Residue replacements in an antibody Fv designed against the protease Prp

The target was the ribosomal-processing cysteine protease Prp from Oscillospiraceae. Its site combined a partly hydrophobic helix face with strands rich in charged side chains.

Target sequence: MTKVRAMRRGDHYAVHARGHATGSPQVCAAISGLLYALAGYARNAGYGLRERLDSGDVYLEFRGGAGMEAAYDMAVIGLMQIAAQYPEYLEIEAERKETQ

Starting Fv: VH: EVQLQESGPSLVKPSQTLSLTCSVTGDSVSDHSWSWIRKFPGNKLEYMGYIFDDGDIYYHPSLKSRISITRDTSKNQYYLQLNSVTTEDTATYYCARRTLAYWGQGTSVTVSS VL: DIVLTQSPATLSVTPGDSVSLSCRASQSILIMLHWYQQKSHESPRLLIKYANHRESGIPSRFSGSGSGTDFTLSINSVETEDFGMYFCQQTYQFPFTFGGGTKLEIK

A model of the two together, with the target as the first chain:
């Protein structure tokens, strides 16, 4: 089971994925594809990127404006749709807060 | 199969503390996020707060000064404590797994003198 | 807080009719909208998650659609067990909020 916690506070974004979608290479590939696309977009179009890309422990933290918000939302929506279809392999929690 | 059961008093006097227990079977309290929700007379639902699998807690801002959600992983239970209750806290209280696919049966609590 | 406005408040129908229930959000909530059924003296039952994904065990006559601010729950050929309250809920931004409900009742 992969567990994802996504958080946005103003222009700050964080995504933490823990564990493996053990038993489904397809779900694992879909999760990784979304997370690595987000990391790549954040590296090119965002700033303040801090990342850990370990097996079973992926952490992304970054900042950005409206373009980054759209990329973040797309990744979160994709993960939520995977979790809805494959609840035994992926669980996601998302939280949004205003700045201060 | 995941099952949740609320327990606690059905009647609480104003200014007292409401304490409820949710007992979970078929799942581990440490593996998921867990919620308290209440339904007022007139069919209004309020999401009171939840506790994450790592122990982080989020409370509805209107309740923040008087609500506490805790858990005991050894008993596979989590708890609601609501301080300084008034008649406006009269409601049916539900425990639920945060994704809200699994709910308890609900427990009716009346706040009255 | 994000306000969810459900309409109509009451919908009176005959079994076999097809109906649509509306939920409108005060701001975009993307697809983070869920639908519940609650019958008298029962706990809420999750029907649809993330706007259009039917929960396991829910009959195919229930479907959801919409994104952003406007969402619809459709019940194709209402059955007698479908009468009760229907609520929408958003999980886009905490505090999570519920709509005021639509009562589906027999005509």

All structures and binding effects described here were computed, not measured. Residues were numbered sequentially along each chain, without an antibody numbering scheme.

In the first trial, with phenylalanine in place of light-chain Met32, the predicted interaction with the target was greatly weakened. The methionine, in CDR-L1, had rested against Met80 of the target helix. The variant could not be placed reliably, possibly because a rigid ring did not fit where a flexible side chain had. The starting design was retained.

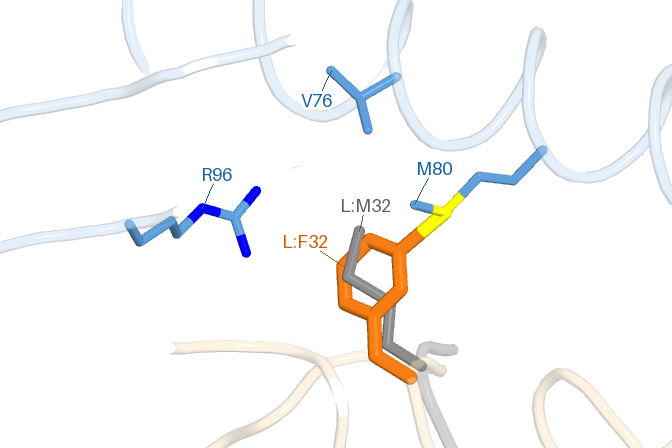
Phenylalanine in place of light-chain Met32 near target Val76, Met80 and Arg96, with the old side chain gray, the new one orange and target residues blue. Dashes in these pictures mark polar contacts in a single prediction; the description keeps to bonds found in a majority of the models.

In the presence of glutamine in place of heavy-chain His32 and tyrosine in place of light-chain Phe96, predicted binding appeared essentially unaffected. The glutamine preserved the histidine's hydrogen bond to target Glu91. The phenylalanine had only grazed target Ala94 and Glu95, whereas the tyrosine lay against that glutamate and hydrogen-bonded to it. The added contact brought no net benefit, and neither replacement was kept.

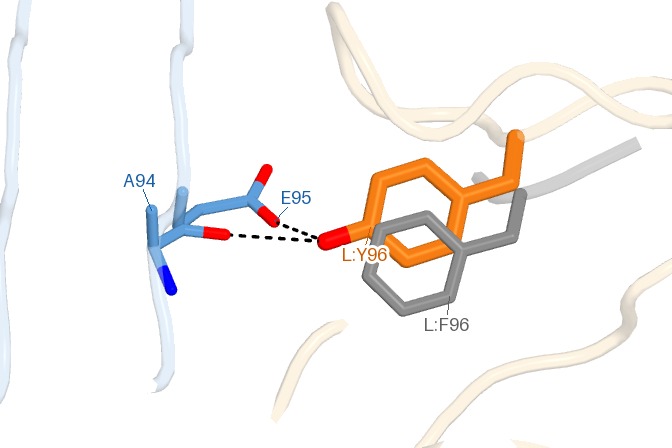
Tyrosine in place of light-chain Phe96, with target Ala94 and Glu95.

With tryptophan in place of heavy-chain Phe52, modelled recognition of the target was about equal to that of the starting design. The larger CDR-H2 ring still lay against target Arg5 and also reached Glu93, while heavy-chain Tyr58 gained contact with target Glu95. Extra aromatic surface was apparently tolerated without being useful, and the replacement was dropped.

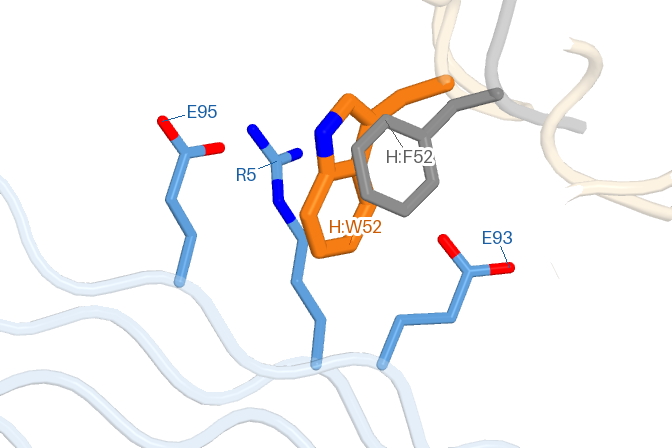
Tryptophan in place of heavy-chain Phe52, with target Arg5, Glu93 and Glu95.

Relative to the starting design, serine in place of heavy-chain Leu100 was predicted to favor complex formation. Neither residue at this CDR-H3 position touched the target consistently, but heavy-chain Ser33 gained a backbone hydrogen bond to target Glu93. The effect may therefore have been indirect, through the seating of neighboring loops. This variant became the best design so far.

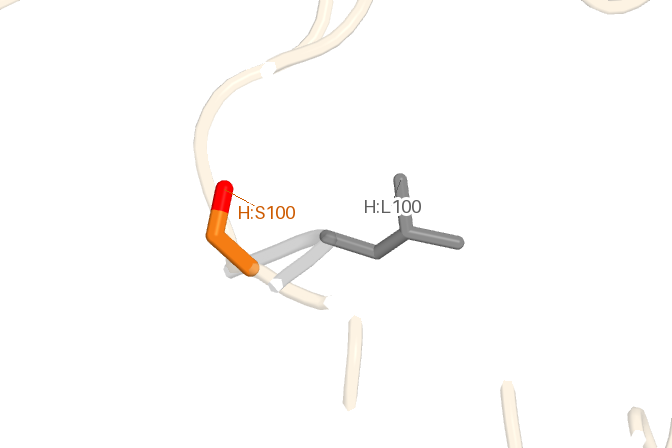
Serine in place of heavy-chain Leu100, with no target residue near enough to be drawn.

The result for asparagine in place of heavy-chain Arg98 and glutamine in place of light-chain Tyr92 was much poorer predicted binding. The arginine had formed salt bridges with target Glu93 and Glu95 and a hydrogen bond to the backbone of target Ala94. The tyrosine had packed against and hydrogen-bonded to target Arg96. No dependable complex emerged, and the pair was discarded. Losing a positive charge beside the acidic strand was a plausible cause, although the replacements were not tested separately.

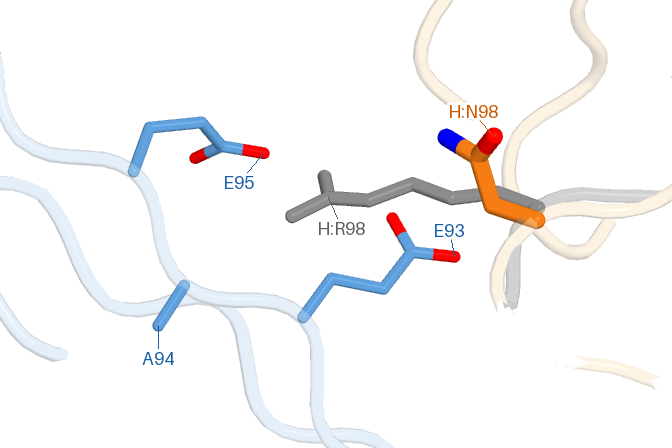
Asparagine in place of heavy-chain Arg98, overlaid on the earlier design's pose, with target Glu93, Ala94 and Glu95.

Against the best design so far, the variant with phenylalanine in place of heavy-chain Asp53 and tyrosine in place of light-chain Leu30 lost heavily on predicted affinity. The aspartate had formed a salt bridge with target Arg18, and the leucine had rested on target Asp73 and Ile77. The variant's position on the target was uncertain, perhaps through lost charge pairing, crowding at the helix, or both. It was set aside.

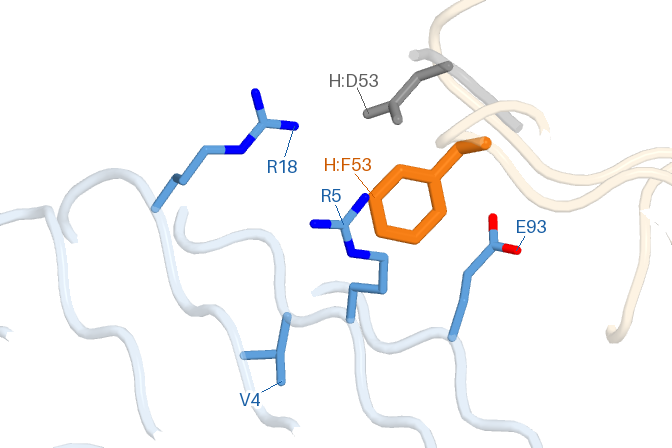
Phenylalanine in place of heavy-chain Asp53, with target Val4, Arg5, Arg18 and Glu93.

With asparagine in place of heavy-chain Arg97, the computed interaction was weakened. The arginine had only brushed target Glu91, and the asparagine made no lasting contact. The backbone hydrogen bond from heavy-chain Ser33 to target Glu93 also disappeared. The arginine, which was retained, may have supported the loop arrangement or attracted the acidic strand from a distance.

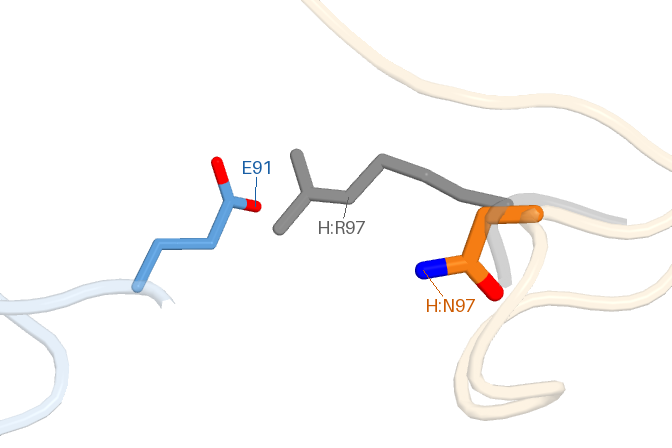
Asparagine in place of heavy-chain Arg97, with target Glu91.

With glutamate in place of both heavy-chain Asp54 and light-chain Tyr50, predicted binding appeared sharply diminished. The aspartate had paired with target Arg5, and the tyrosine had covered target Met80 and Ala84. The variant gave no trustworthy binding geometry and was rejected. Placing a charge against that nonpolar patch was probably costly, though lengthening the heavy-chain acid could also have disturbed its salt bridge.

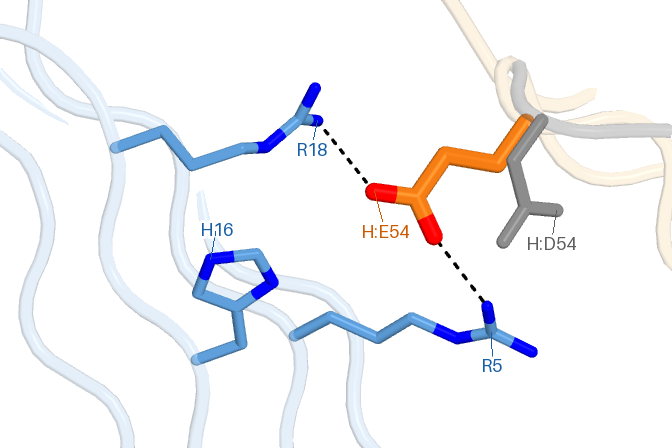
Glutamate in place of heavy-chain Asp54, with target Arg5, His16 and Arg18.

With tyrosine in place of heavy-chain Phe52 and alanine in place of light-chain Thr91, modelled recognition roughly matched that of the best design so far. The phenylalanine had by then packed against target Arg5, Glu93 and Glu95, and the tyrosine kept this packing except at Glu95. The alanine gave up the threonine's marginal contact with target Ala94. This pair was not carried forward.

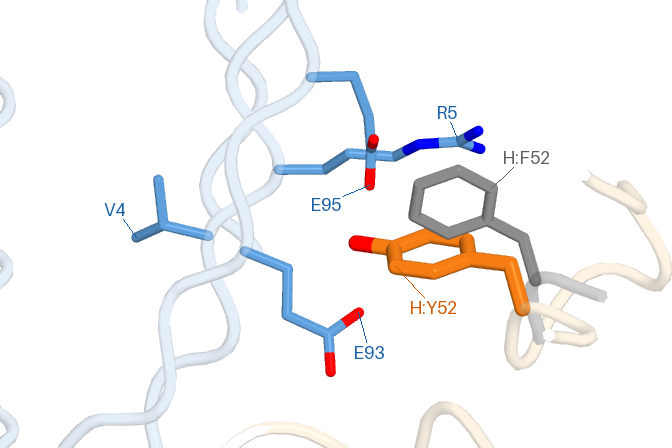
Tyrosine in place of heavy-chain Phe52, with target Val4, Arg5, Glu93 and Glu95.

Relative to the best design so far, leucine in place of heavy-chain Asp53 was predicted to disfavor complex formation strongly. Leucine, similar in size but uncharged, could not reproduce the salt bridge to target Arg18, and no reliable complex was obtained. Because this trial changed the position alone, it suggested that the negative charge mattered, consistent with the earlier phenylalanine variant. The aspartate stayed.

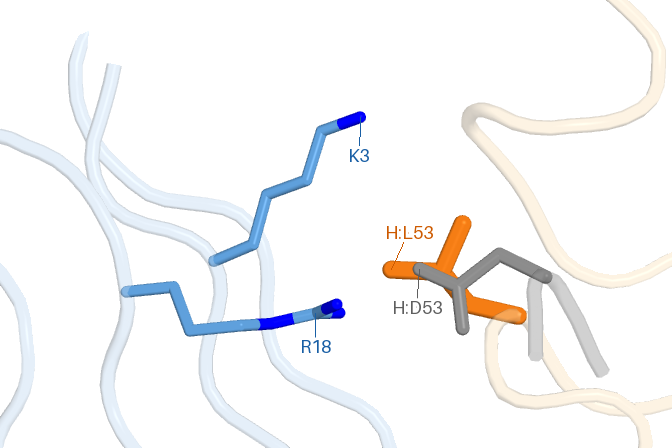
Leucine in place of heavy-chain Asp53, overlaid on the earlier design's pose, with target Lys3 and Arg18.

The result for tyrosine in place of heavy-chain Phe52 together with alanine in place of light-chain Met32 was improved predicted binding. The tyrosine again packed against target Arg5 and Glu93, and the alanine, though small, still touched target Met80. Light-chain Ile31 and His53 gained contact with target Met80 and Gln81, respectively, and light-chain Tyr92 formed a backbone-to-backbone hydrogen bond with target Arg96. Hydrogen bonds involving backbone were lost between heavy-chain Ser33 and target Glu93 and between heavy-chain Arg98 and target Ala94. A smaller residue may have let the light chain settle closer, in keeping with the first trial, but the alanine was never tested alone. Both replacements were kept.

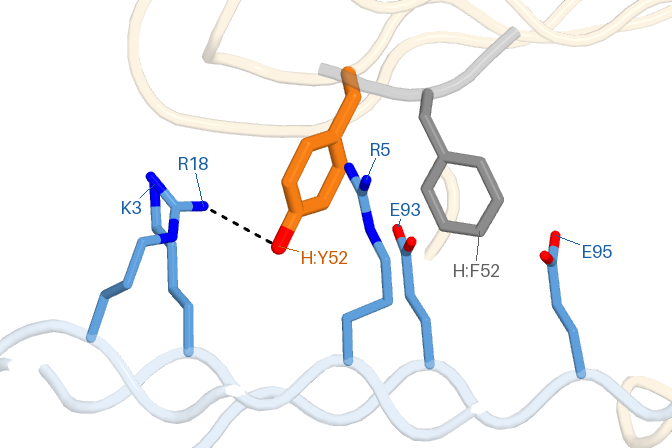
Tyrosine in place of heavy-chain Phe52, with target Lys3, Arg5, Arg18, Glu93 and Glu95.

Against that design, the variant with valine in place of light-chain Ile29 and isoleucine in place of light-chain Phe94 won on predicted affinity. Light-chain position 29 made no persistent target contact before or after. Where the phenylalanine had skimmed target Glu95, the new isoleucine packed against target Glu95 and Lys97, and its backbone hydrogen-bonded to that of target Arg96. Light-chain Phe96 also closed against target Glu95. A closer fit of CDR-L3 along the strand may have outweighed the accompanying losses: the heavy-chain Tyr58 hydrogen bond to target Arg5, the heavy-chain Arg98 salt bridge to target Glu93, and the light-chain His53 contact with target Gln81. The pair was carried forward.

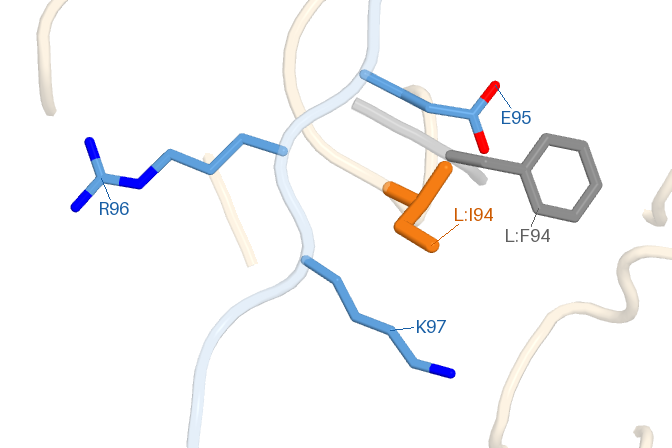
Isoleucine in place of light-chain Phe94, with target Glu95, Arg96 and Lys97.

With leucine in place of heavy-chain Tyr50 and phenylalanine in place of heavy-chain Arg98, the modelled interaction was weakened. The leucine lost the tyrosine's hydrogen bond to target Glu95 and found no stable substitute. The phenylalanine still lay against target Glu93 but could not form the arginine's salt bridge to Glu95. Depriving that glutamate of polar partners probably explained the decline, and neither replacement was kept.

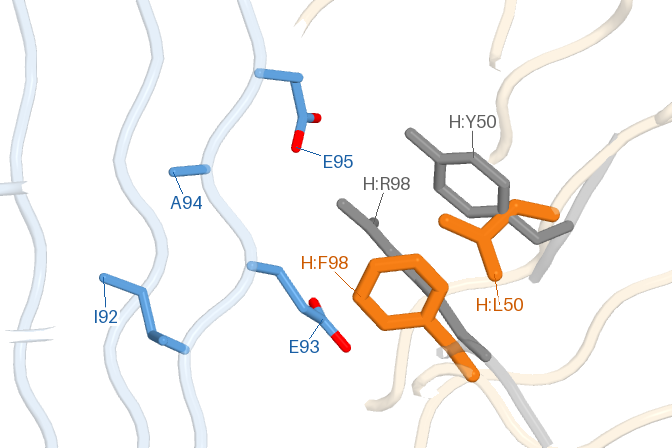
Phenylalanine in place of heavy-chain Arg98 and leucine in place of heavy-chain Tyr50, with target Ile92, Glu93, Ala94 and Glu95.

In the presence of tyrosine in place of heavy-chain Ser33 and isoleucine in place of light-chain Tyr50, predicted binding appeared greatly diminished. The isoleucine maintained contact with target Met80 and Ala84, but the new tyrosine scarcely met target Glu93, to which the serine had hydrogen-bonded. Heavy-chain Asp31, Tyr52 and Asp53 also lost their polar links to target Lys3, Glu95 and Arg18, respectively. The bulky ring may have displaced the heavy-chain loops, although the isoleucine could have contributed. Both were discarded.

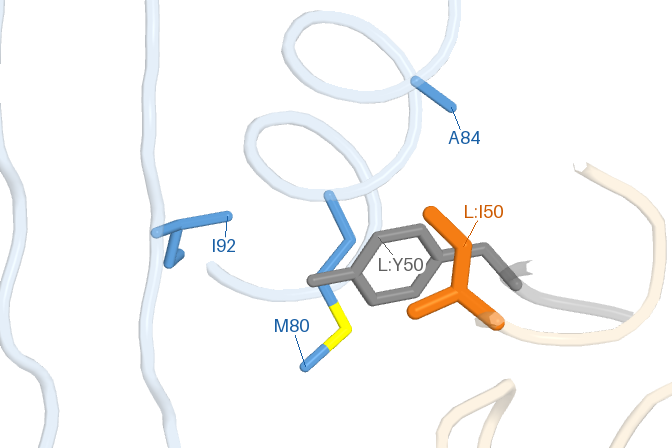
Isoleucine in place of light-chain Tyr50, with target Met80, Ala84 and Ile92.

With asparagine in place of both heavy-chain Thr99 and light-chain Gln93, predicted recognition improved over the best design so far. The threonine had made no consistent contact, whereas the heavy-chain asparagine hydrogen-bonded to the backbone of target Ile92. The light-chain asparagine preserved packing against target Arg96. Heavy-chain Arg98 regained its salt bridge to target Glu93, and light-chain Tyr92 reached target Ala94. The pair may have anchored both CDR3 loops more firmly along the strand, and it was kept.

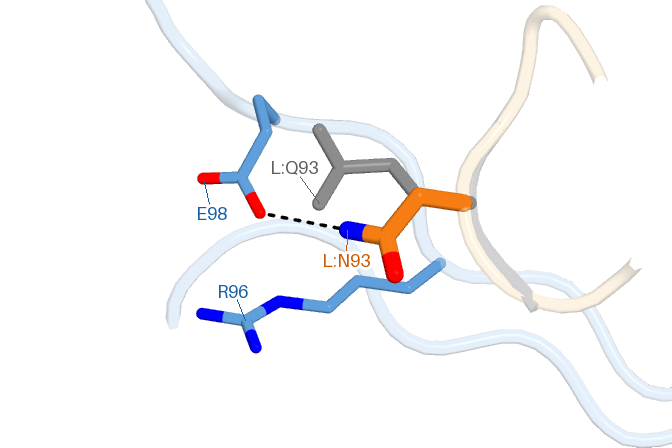
Asparagine in place of light-chain Gln93, with target Arg96 and Glu98.

This variant was the best design overall, with a confidently modelled interface and far better predicted binding than the start. It carried heavy-chain Tyr52, Asn99 and Ser100 and light-chain Val29, Ala32, Asn93 and Ile94.

Final Fv: VH: EVQLQESGPSLVKPSQTLSLTCSVTGDSVSDHSWSWIRKFPGNKLEYMGYIYDDGDIYYHPSLKSRISITRDTSKNQYYLQLNSVTTEDTATYYCARRNSAYWGQGTSVTVSS VL: DIVLTQSPATLSVTPGDSVSLSCRASQSVLIALHWYQQKSHESPRLLIKYANHRESGIPSRFSGSGSGTDFTLSINSVETEDFGMYFCQQTYNIPFTFGGGTKLEIK

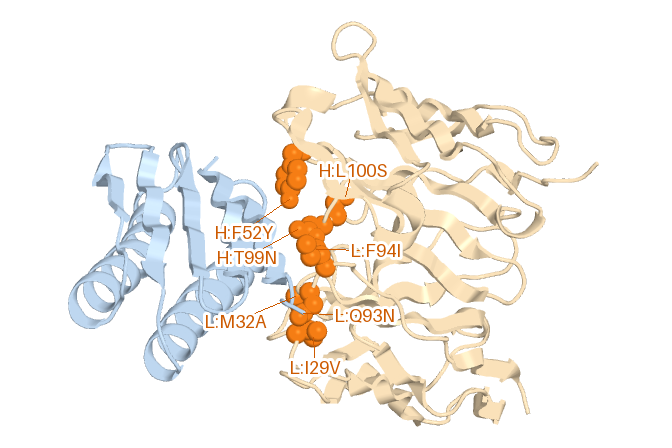
The final complex, with the target pale blue, the binder pale orange and side chains differing from the start as orange spheres.

Overall, the predictions favored a heavy chain that complemented the charges of the target's strands. Heavy-chain Asp53 and Asp54 met the basic patch of target Lys3, Arg5 and Arg18, beside an aromatic ring at heavy-chain position 52. Target Glu93 and Glu95 were served by the positive charge of heavy-chain Arg98 and the hydroxyls of heavy-chain Ser33 and Tyr50. Heavy-chain Arg97 and Ser100 were preferred despite little or no direct contact.

On the helix, the predictions favored nonpolar packing around target Met80 and Ala84, with a small residue at light-chain position 32 and tyrosine retained at light-chain position 50. Favorable pairs also added hydrogen bonds to the strand backbone at target Ile92 and Arg96, from heavy-chain Asn99 and light-chain Tyr92 and Ile94. The clearest features to avoid were a bulky ring at light-chain position 32 and a hydrophobic residue at heavy-chain position 53. Paired trials argued, less directly, against removing the charge at heavy-chain position 98, enlarging heavy-chain position 33 or placing an acid against the helix's nonpolar patch.